# Mutating a nanobody against a PilZ domain protein

The target was a PilZ domain protein from Lacipirellula limnantheis, possibly one domain of a longer chain. The site spanned several strands and adjoining loops.

Target sequence: MLGLSAQANVISSAWEAADERTAMPPSAMGSFFAAMGATPRCAVSRRSFHRYYMRSRALLIQGERVYAVYTTDVSRHGVGFLAPRQLLPHERWTLQMFSGAKYEVLIKRCRRQSNQCFACGGRFTPASAPTAPSASLP

Starting nanobody: QVQLVESGGGLVQSGDSLRLSCTASGRLSSIGLLGWYRQAPGKRRELVADIFDFGLTNYADSVKGRFTISRDNTKDTVYLQMNSLKPEDTAVYYCNAARLNSGADYWGKGTQVTVSS

Predicted structure:
């Protein structure tokens, strides 16, 4: 079993070798990673739970497909992130943090921001049981 | 199922420190989000601090710089170190555990913290 620093190195290598990687304008990179704390509340917020900035690299994995993404925010119910291509609602993906933690995420929204940059949101879901393979057939 | 038991509350003077502990009957390593909430008389329960299993910590503005949340998964315990206590911190403090992937939510019974001037 890998320690945290060894896991981070493996994940960082996978991030650099991902099938596609999110493109973010270089001028935005510094301010992106500086955002911290609770996100502003929108006028239609249900106020269920706090949502916080979480600005880091992560992997988005489905079968053999691996995308390099940037997380944007998190709550107890879900996560926001920037992805390199459009994701469809109800798709299921594994989000792996550089800590090594993995979460199954159900896609709820995805909006193009710029070339190779889509702002996505998903909800955490229970992990699928291995006895129910979903997309192994044509 | 997770049962949570808080301890460490009490009566203290303004400026004192207290450390709250919350011990779980189950393994905390499987809990994605742990937090401390407080409820003063006549007020709604409010988030004080929480900590995700991947390390992100968050604090209410009123306690930033004074309170520190931490977790020790080997002891199945989450802590709230409260420094520079004020009378406004007087409340019942509740431990909360939430599983991110299932939405399951567990609460402790609470521990009273009273800060006199």
């Amino acid at each position: 079993m890998l320690g945290l620093s060894a896991q981070a190195n493996v994940i960082s290598s996978a991030w650099e070798a991902a099938d596609e990687r999110t493109a973010m304008p270089p001028s935005a990179m510094g301010s992106f990673f500086a955002a911290m704390g609770a996100t502003p509340r929108c006028a239609v917020s249900r106020r269920s739970f706090h949502r916080y900035y979480m600005r880091s690299r992560a992997l988005l994995i489905q079968g053999e497909r691996v995308y390099a993404v940037y997380t944007t925010d998190v709550s107890r119910h879900g996560v926001g992130f920037l992805a390199p291509r459009q994701l469809l609602p109800h798709e299921r993906w594994t989000l792996q943090m550089f800590s090594g933690a993995k979460y199954e995420v159900l896609i709820k929204r995805c909006r193009r921001q710029s070339n190779q940059c889509f702002a996505c949101g998903g909800r955490f879901t229970p992990a699928s049981a291995p006895t129910a393979p979903s997309a192994s057939l044509p | 199922q997770v049962q949570l038991v808080e301890s460490g509350g009490g009566l203290v003077q303004s400026g004192d420190s207290l450390r709250l502990s919350c011990t779980a009957s189950g393994r905390l390593s499987s809990i994605g989000l742990l937090g401390w909430y407080r409820q003063a008389p006549g007020k709604r329960r409010e988030l004080v601090a929480d900590i995700f299993d991947f390390g992100l910590t968050n604090y209410a503005d009123s306690v930033k710089g004074r309170f520190t949340i931490s977790r020790d998964n080997t002891k199945d315990t989450v802590y709230l170190q409260m420094n520079s206590l004020k009378p406004e911190d007087t409340a019942v403090y509740y431990c909360n555990a939430a599983r991110l992937n299932s939405g399951a939510d567990y609460w402790g019974k609470g521990t009273q913290v009273t800060v006199s001037s």

Numbering is sequential along each chain. All structures and effects on binding described here were computed, and none was measured.

Initially, the nanobody's CDR2 lay against target Y52, M54, V74, S75, M97 and Y103, while CDR3 reached target R76, Y103, F124 and T125. Each variant was compared with the template, the best design up to that point. Mutated positions are always the nanobody's.

## L to I at position 33, N to S at position 58

L33 in CDR1 grazed target R76, and N58 in CDR2 rested on target Y52. The predicted effect was negative. No reliable pose emerged, so neither mutation could be singled out.

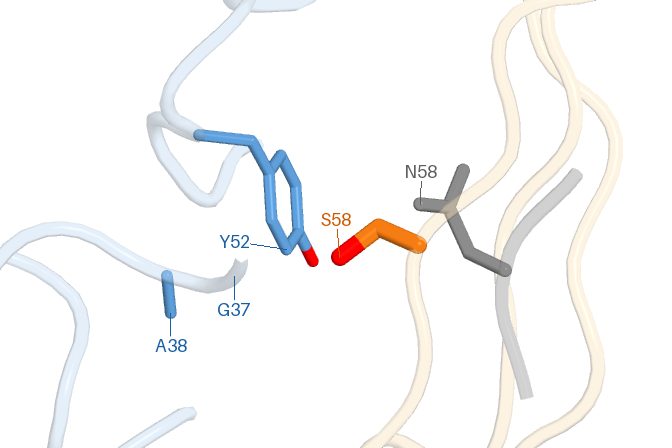
N to S at position 58 near target Y52, with the old side chain gray, the new one orange and target residues blue. In every panel, a dashed line is a polar contact in that particular model; the discussion ignores those that don't recur across predictions.

## N to D at positions 58 and 96

N58 leaned on target Y52, while N96 in CDR3 had no lasting contact. This variant was far less likely to bind, by the model, and its placement was uncertain. Partly burying either new charge could have been costly.

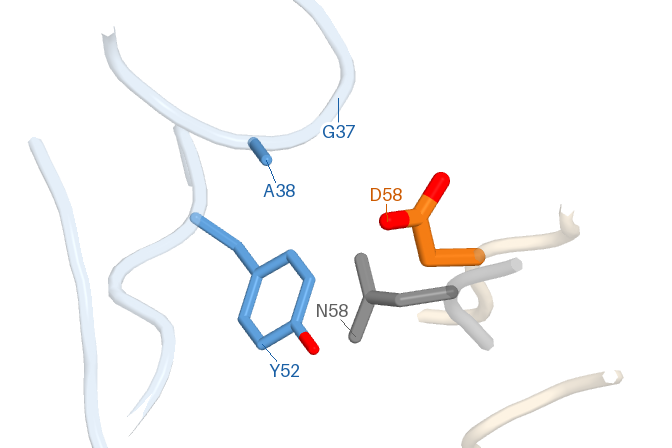
N to D at position 58, with target G37, A38 and Y52.

## G to N at position 32, R to N at position 99

Neither G32 in CDR1 nor R99 in CDR3 touched the target consistently. The predicted effect was positive, and this became the template.

N32 settled against target Y103, while N99 stayed free. The pose shifted: nanobody Y37 gained a hydrogen bond to target R76, and N101 one to the backbone of target E104. Meanwhile nanobody D50 lost target Y52, and F52 lost target S75. The gain may have come from this repositioning.

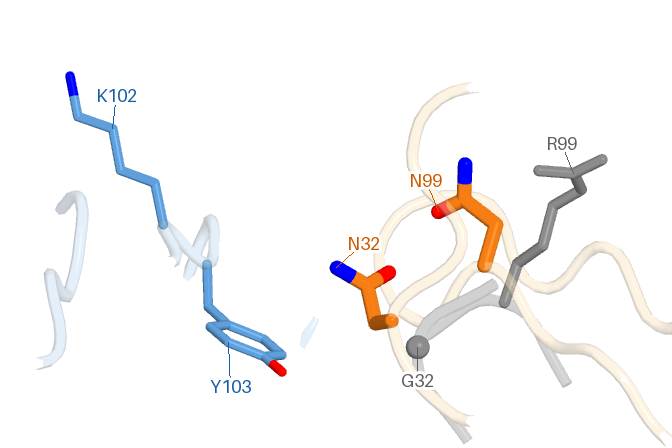
G to N at position 32 and R to N at position 99, with target K102 and Y103.

## N to G at position 58, N to R at position 101

N58 sat against target Y52. N101 contacted target Y103 and E104, hydrogen bonding to the latter's backbone. By the model, the variant was more likely to bind, and both mutations were kept.

G58 only brushed target Y52. R101 stayed on target Y103 but bonded to the backbone of K102. Nanobody F52 picked up target Y52 and S75, and F54 picked up target V74. Removing the side chain at 58 perhaps let CDR2 seat closer, though arginine's reach could also have helped.

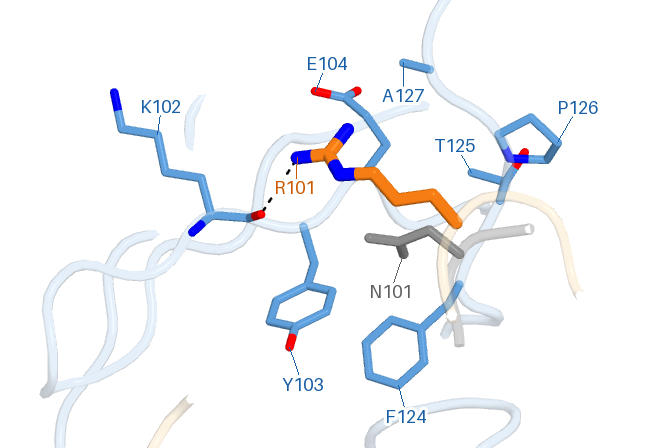
N to R at position 101, with target K102, Y103 and E104.

## G to E at position 58, A to M at position 98

G58 skimmed target Y52, and A98 in CDR3 skimmed target R76. The predicted effect was strongly negative. No dependable pose was found, and either longer side chain may have crowded the interface.

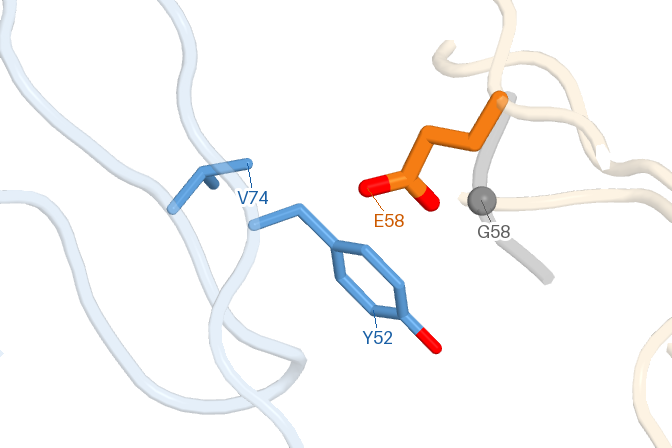
G to E at position 58, with target Y52 and V74.

## D to G at position 50, G to Y at position 58

In this template, D50 in CDR2 again hydrogen bonded to target Y52, which G58 lightly touched. Binding became much less likely, by the model, with no settled pose. The pair removed a hydrogen bond acceptor and added bulk beside the same tyrosine.

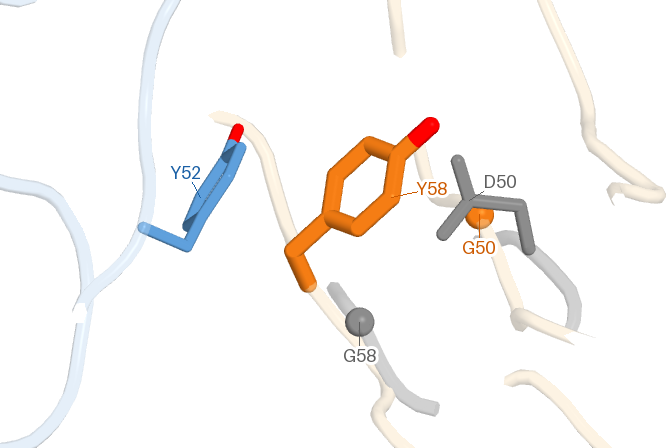
D to G at position 50 and G to Y at position 58, with target Y52.

## F to Q at position 54, N to Q at position 96

F54 in CDR2 nestled among target M54, V74, M97 and Y103, while N96 grazed target R76. A large negative effect was predicted, and the pose was unresolved. A polar amide was probably a poor substitute for a ring in that greasy patch.

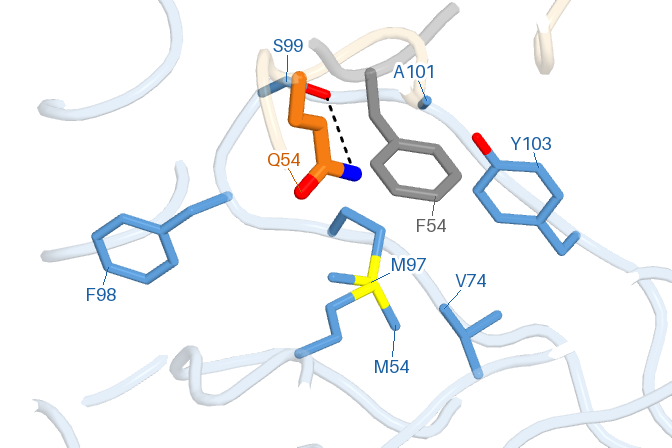
F to Q at position 54, with target M54, V74, M97 and Y103.

## L to T at position 100, R to H at position 101

L100 in CDR3 lay against target R76, Y103 and F124. R101 touched target Y103 and bonded to the K102 backbone. The model made this variant less likely to bind.

T100 kept target R76 and F124 but lost Y103. H101 spread over target Y103, E104, F124 and T125, bonding to the E104 backbone, while nanobody F52 left target Y52 and gained R76. Histidine's wider footprint brought no net benefit, possibly because threonine filled its own niche poorly.

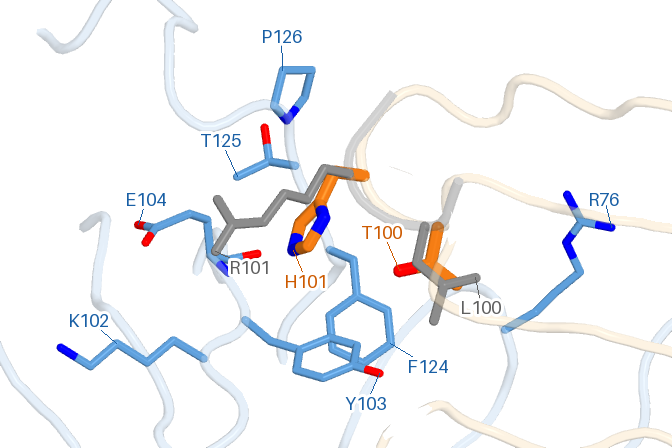
L to T at position 100 and R to H at position 101, with target R76, Y103 and F124.

## D to S at position 53, D to E at position 105

D53 in CDR2 hydrogen bonded to target Y103, and D105 in CDR3 formed a salt bridge with target R76. The predicted effect was sharply negative, without a trustworthy pose. Serine may have been too short, or glutamate too long despite keeping the charge.

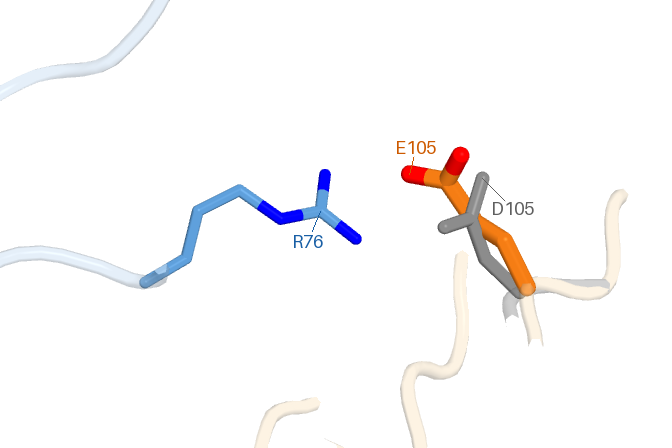
D to E at position 105, laid onto the template's pose, with target R76.

## G to Y at position 55, Y to F at position 59, L to W at position 100

In CDR2, G55 had no regular contact and Y59 brushed target H50 and Y52. L100 sat among target R76, Y103 and F124. The variant was much less likely to bind, by the model, and could not be placed reliably. Tryptophan may have been too large, or the CDR2 turn may have needed glycine.

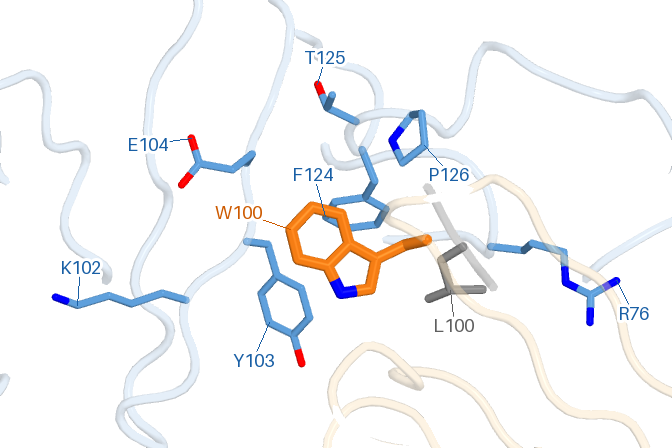
L to W at position 100, with target R76, Y103 and F124.

## N to I at position 32, F to I at position 52

N32 touched target Y103, and nanobody F52 covered target Y52, V74 and S75. The predicted effect was heavily negative, leaving the pose undefined. Branched isoleucine perhaps could not reproduce the ring's flat surface.

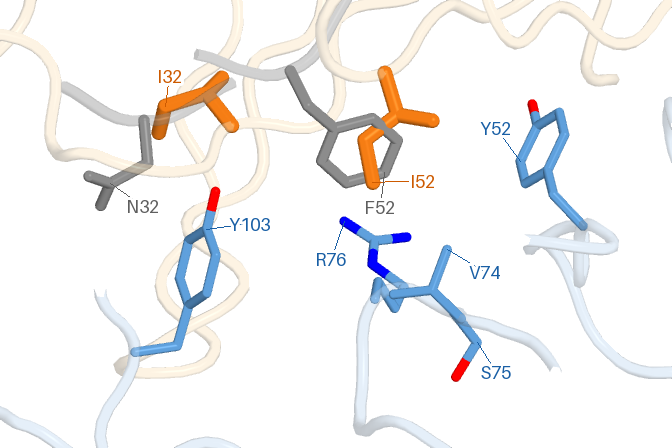
N to I at position 32 and F to I at position 52, with target Y52, V74, S75 and Y103.

## F to Y at position 52, D to S at position 105

Nanobody F52 rested on target Y52, V74 and S75, while D105 paired with target R76. By the model, binding was far less likely, and no firm pose appeared. Serine could not make the salt bridge, and the added hydroxyl may also have fitted badly.

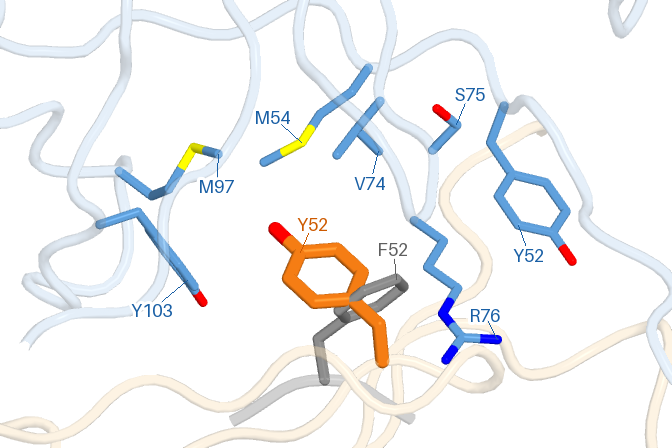
F to Y at position 52, with target Y52, V74 and S75.

## F to E at position 54, G to Y at position 58

F54 occupied the patch around target M54 and M97, and G58 just reached target Y52. The prediction was strongly negative, with no credible pose. Burying a carboxylate among hydrophobic side chains would be expensive, though Y58 could have shared the blame.

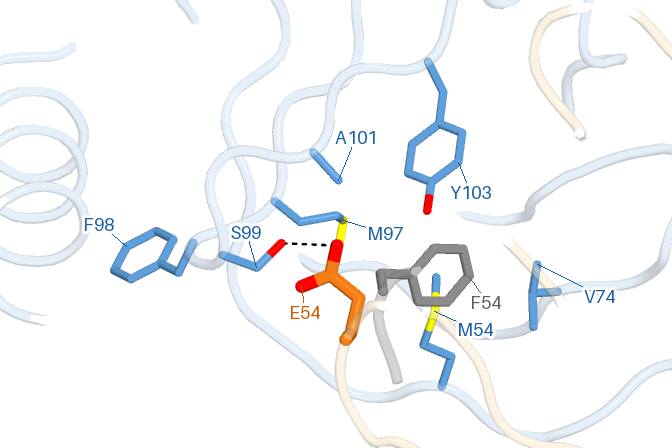
F to E at position 54, with target M54, V74, M97 and Y103.

## D to V at position 50, R to Y at position 101, D to Q at position 105

D50, R101 and D105 made polar links to target Y52, the K102 backbone and R76, respectively. Their replacement had a large negative predicted effect.

The nanobody adopted a different pose. V50 grazed target S99, A101 and Y103, Y101 lay on target M36, and Q105 bonded to the backbone of target S5. Losing those links together probably undid the original orientation.

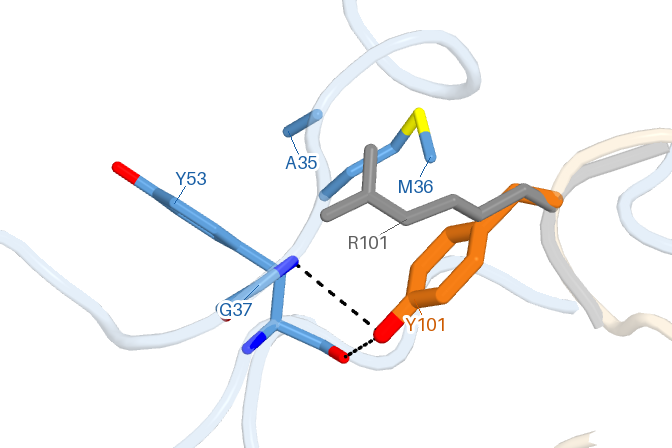
R to Y at position 101, with the template laid onto the new pose and target A35, M36, G37 and Y53.

## G to V at position 58, L to Q at position 100

G58 lay just against target Y52, and L100 against target R76, Y103 and F124. This pair was far less likely to bind, by the model, and gave no clear pose. Bulk at 58 or polarity at 100 could explain it.

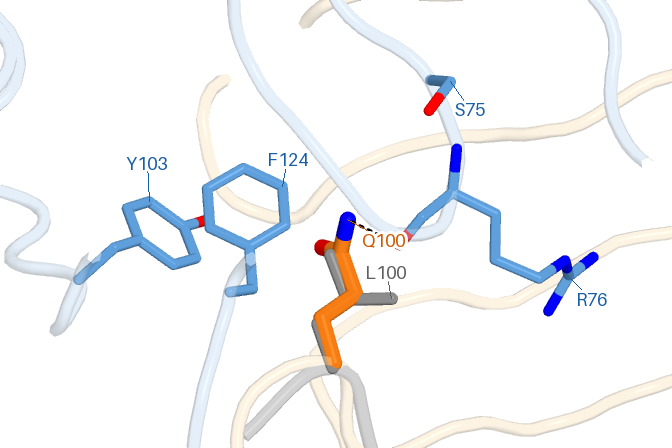
L to Q at position 100, with target S75, R76, Y103 and F124.

## L to Y at position 100, R to I at position 101

L100 contacted target R76, Y103 and F124, while R101 held the target K102 backbone. The predicted effect was steeply negative, and the placement doubtful. Tyrosine may have been too rigid, and isoleucine's side chain could not hydrogen bond.

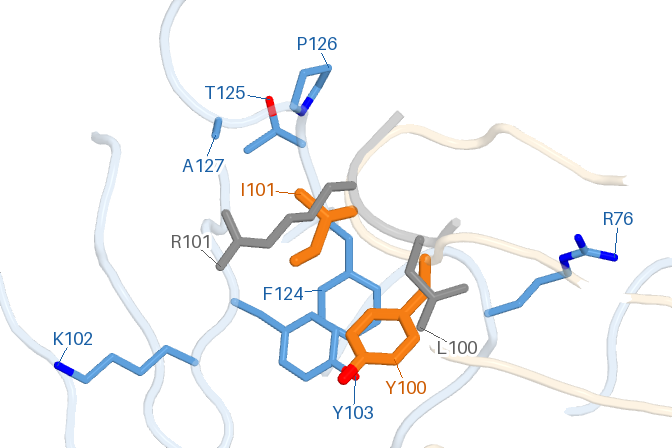
L to Y at position 100 and R to I at position 101, laid onto the template's pose, with target R76, K102, Y103 and F124.

## N to G at position 32, N to L at position 96, L to M at position 100

N32 rested on target Y103, N96 grazed target R76, and L100 touched both plus target F124. The variant was far more likely to bind, by the model, and became the template.

G32 only brushed target Y103, and M100 kept leucine's partners. L96 reached target F49, as did nanobody L33, while L56 gained target Y52 and A98 closed onto target R76. New hydrophobic contact with F49 plausibly helped, as might methionine's flexibility, but neither was tested alone.

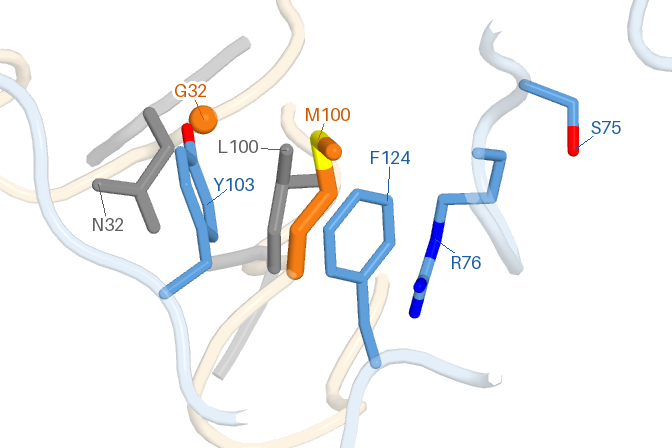
N to G at position 32 and L to M at position 100, with target S75, R76, Y103 and F124.

## The best design

That variant was the best overall, with a confidently modelled interface and a far greater predicted likelihood of binding than the start. It carried N to G at position 58, N to L at 96, R to N at 99, L to M at 100 and N to R at 101. Position 32 had returned to glycine.

Final nanobody: QVQLVESGGGLVQSGDSLRLSCTASGRLSSIGLLGWYRQAPGKRRELVADIFDFGLTGYADSVKGRFTISRDNTKDTVYLQMNSLKPEDTAVYYCLAANMRSGADYWGKGTQVTVSS

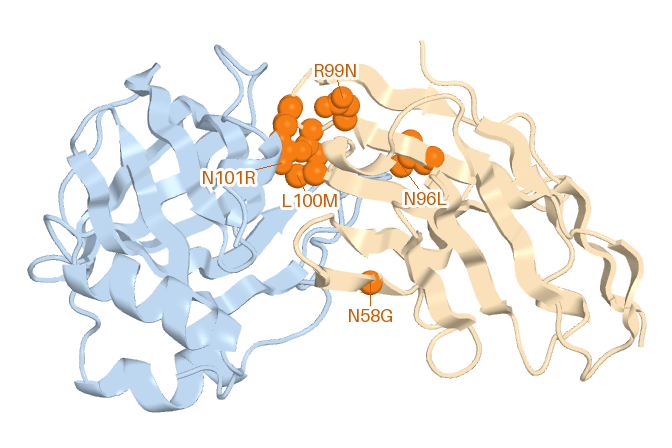
The whole final complex, target pale blue and nanobody pale orange, with side chains that differ from the start as orange spheres.

## What this target wants

Mutations always came in groups, so these preferences are inferences. The predictions favored phenylalanines at nanobody positions 52 and 54, covering the strands around target Y52, V74 and M97. They also favored leucine at 96 against target F49, and methionine or leucine at 100 among target R76, Y103 and F124.

Around that hydrophobic core, the preferred designs kept aspartates at 50, 53 and 105, for target Y52, Y103 and R76 respectively. They had arginine at 101 for the target K102 backbone, and glycine at 58.

The predictions argued against polar residues at 54, polar or aromatic ones at 100, bulk at 58, and replacing those aspartates.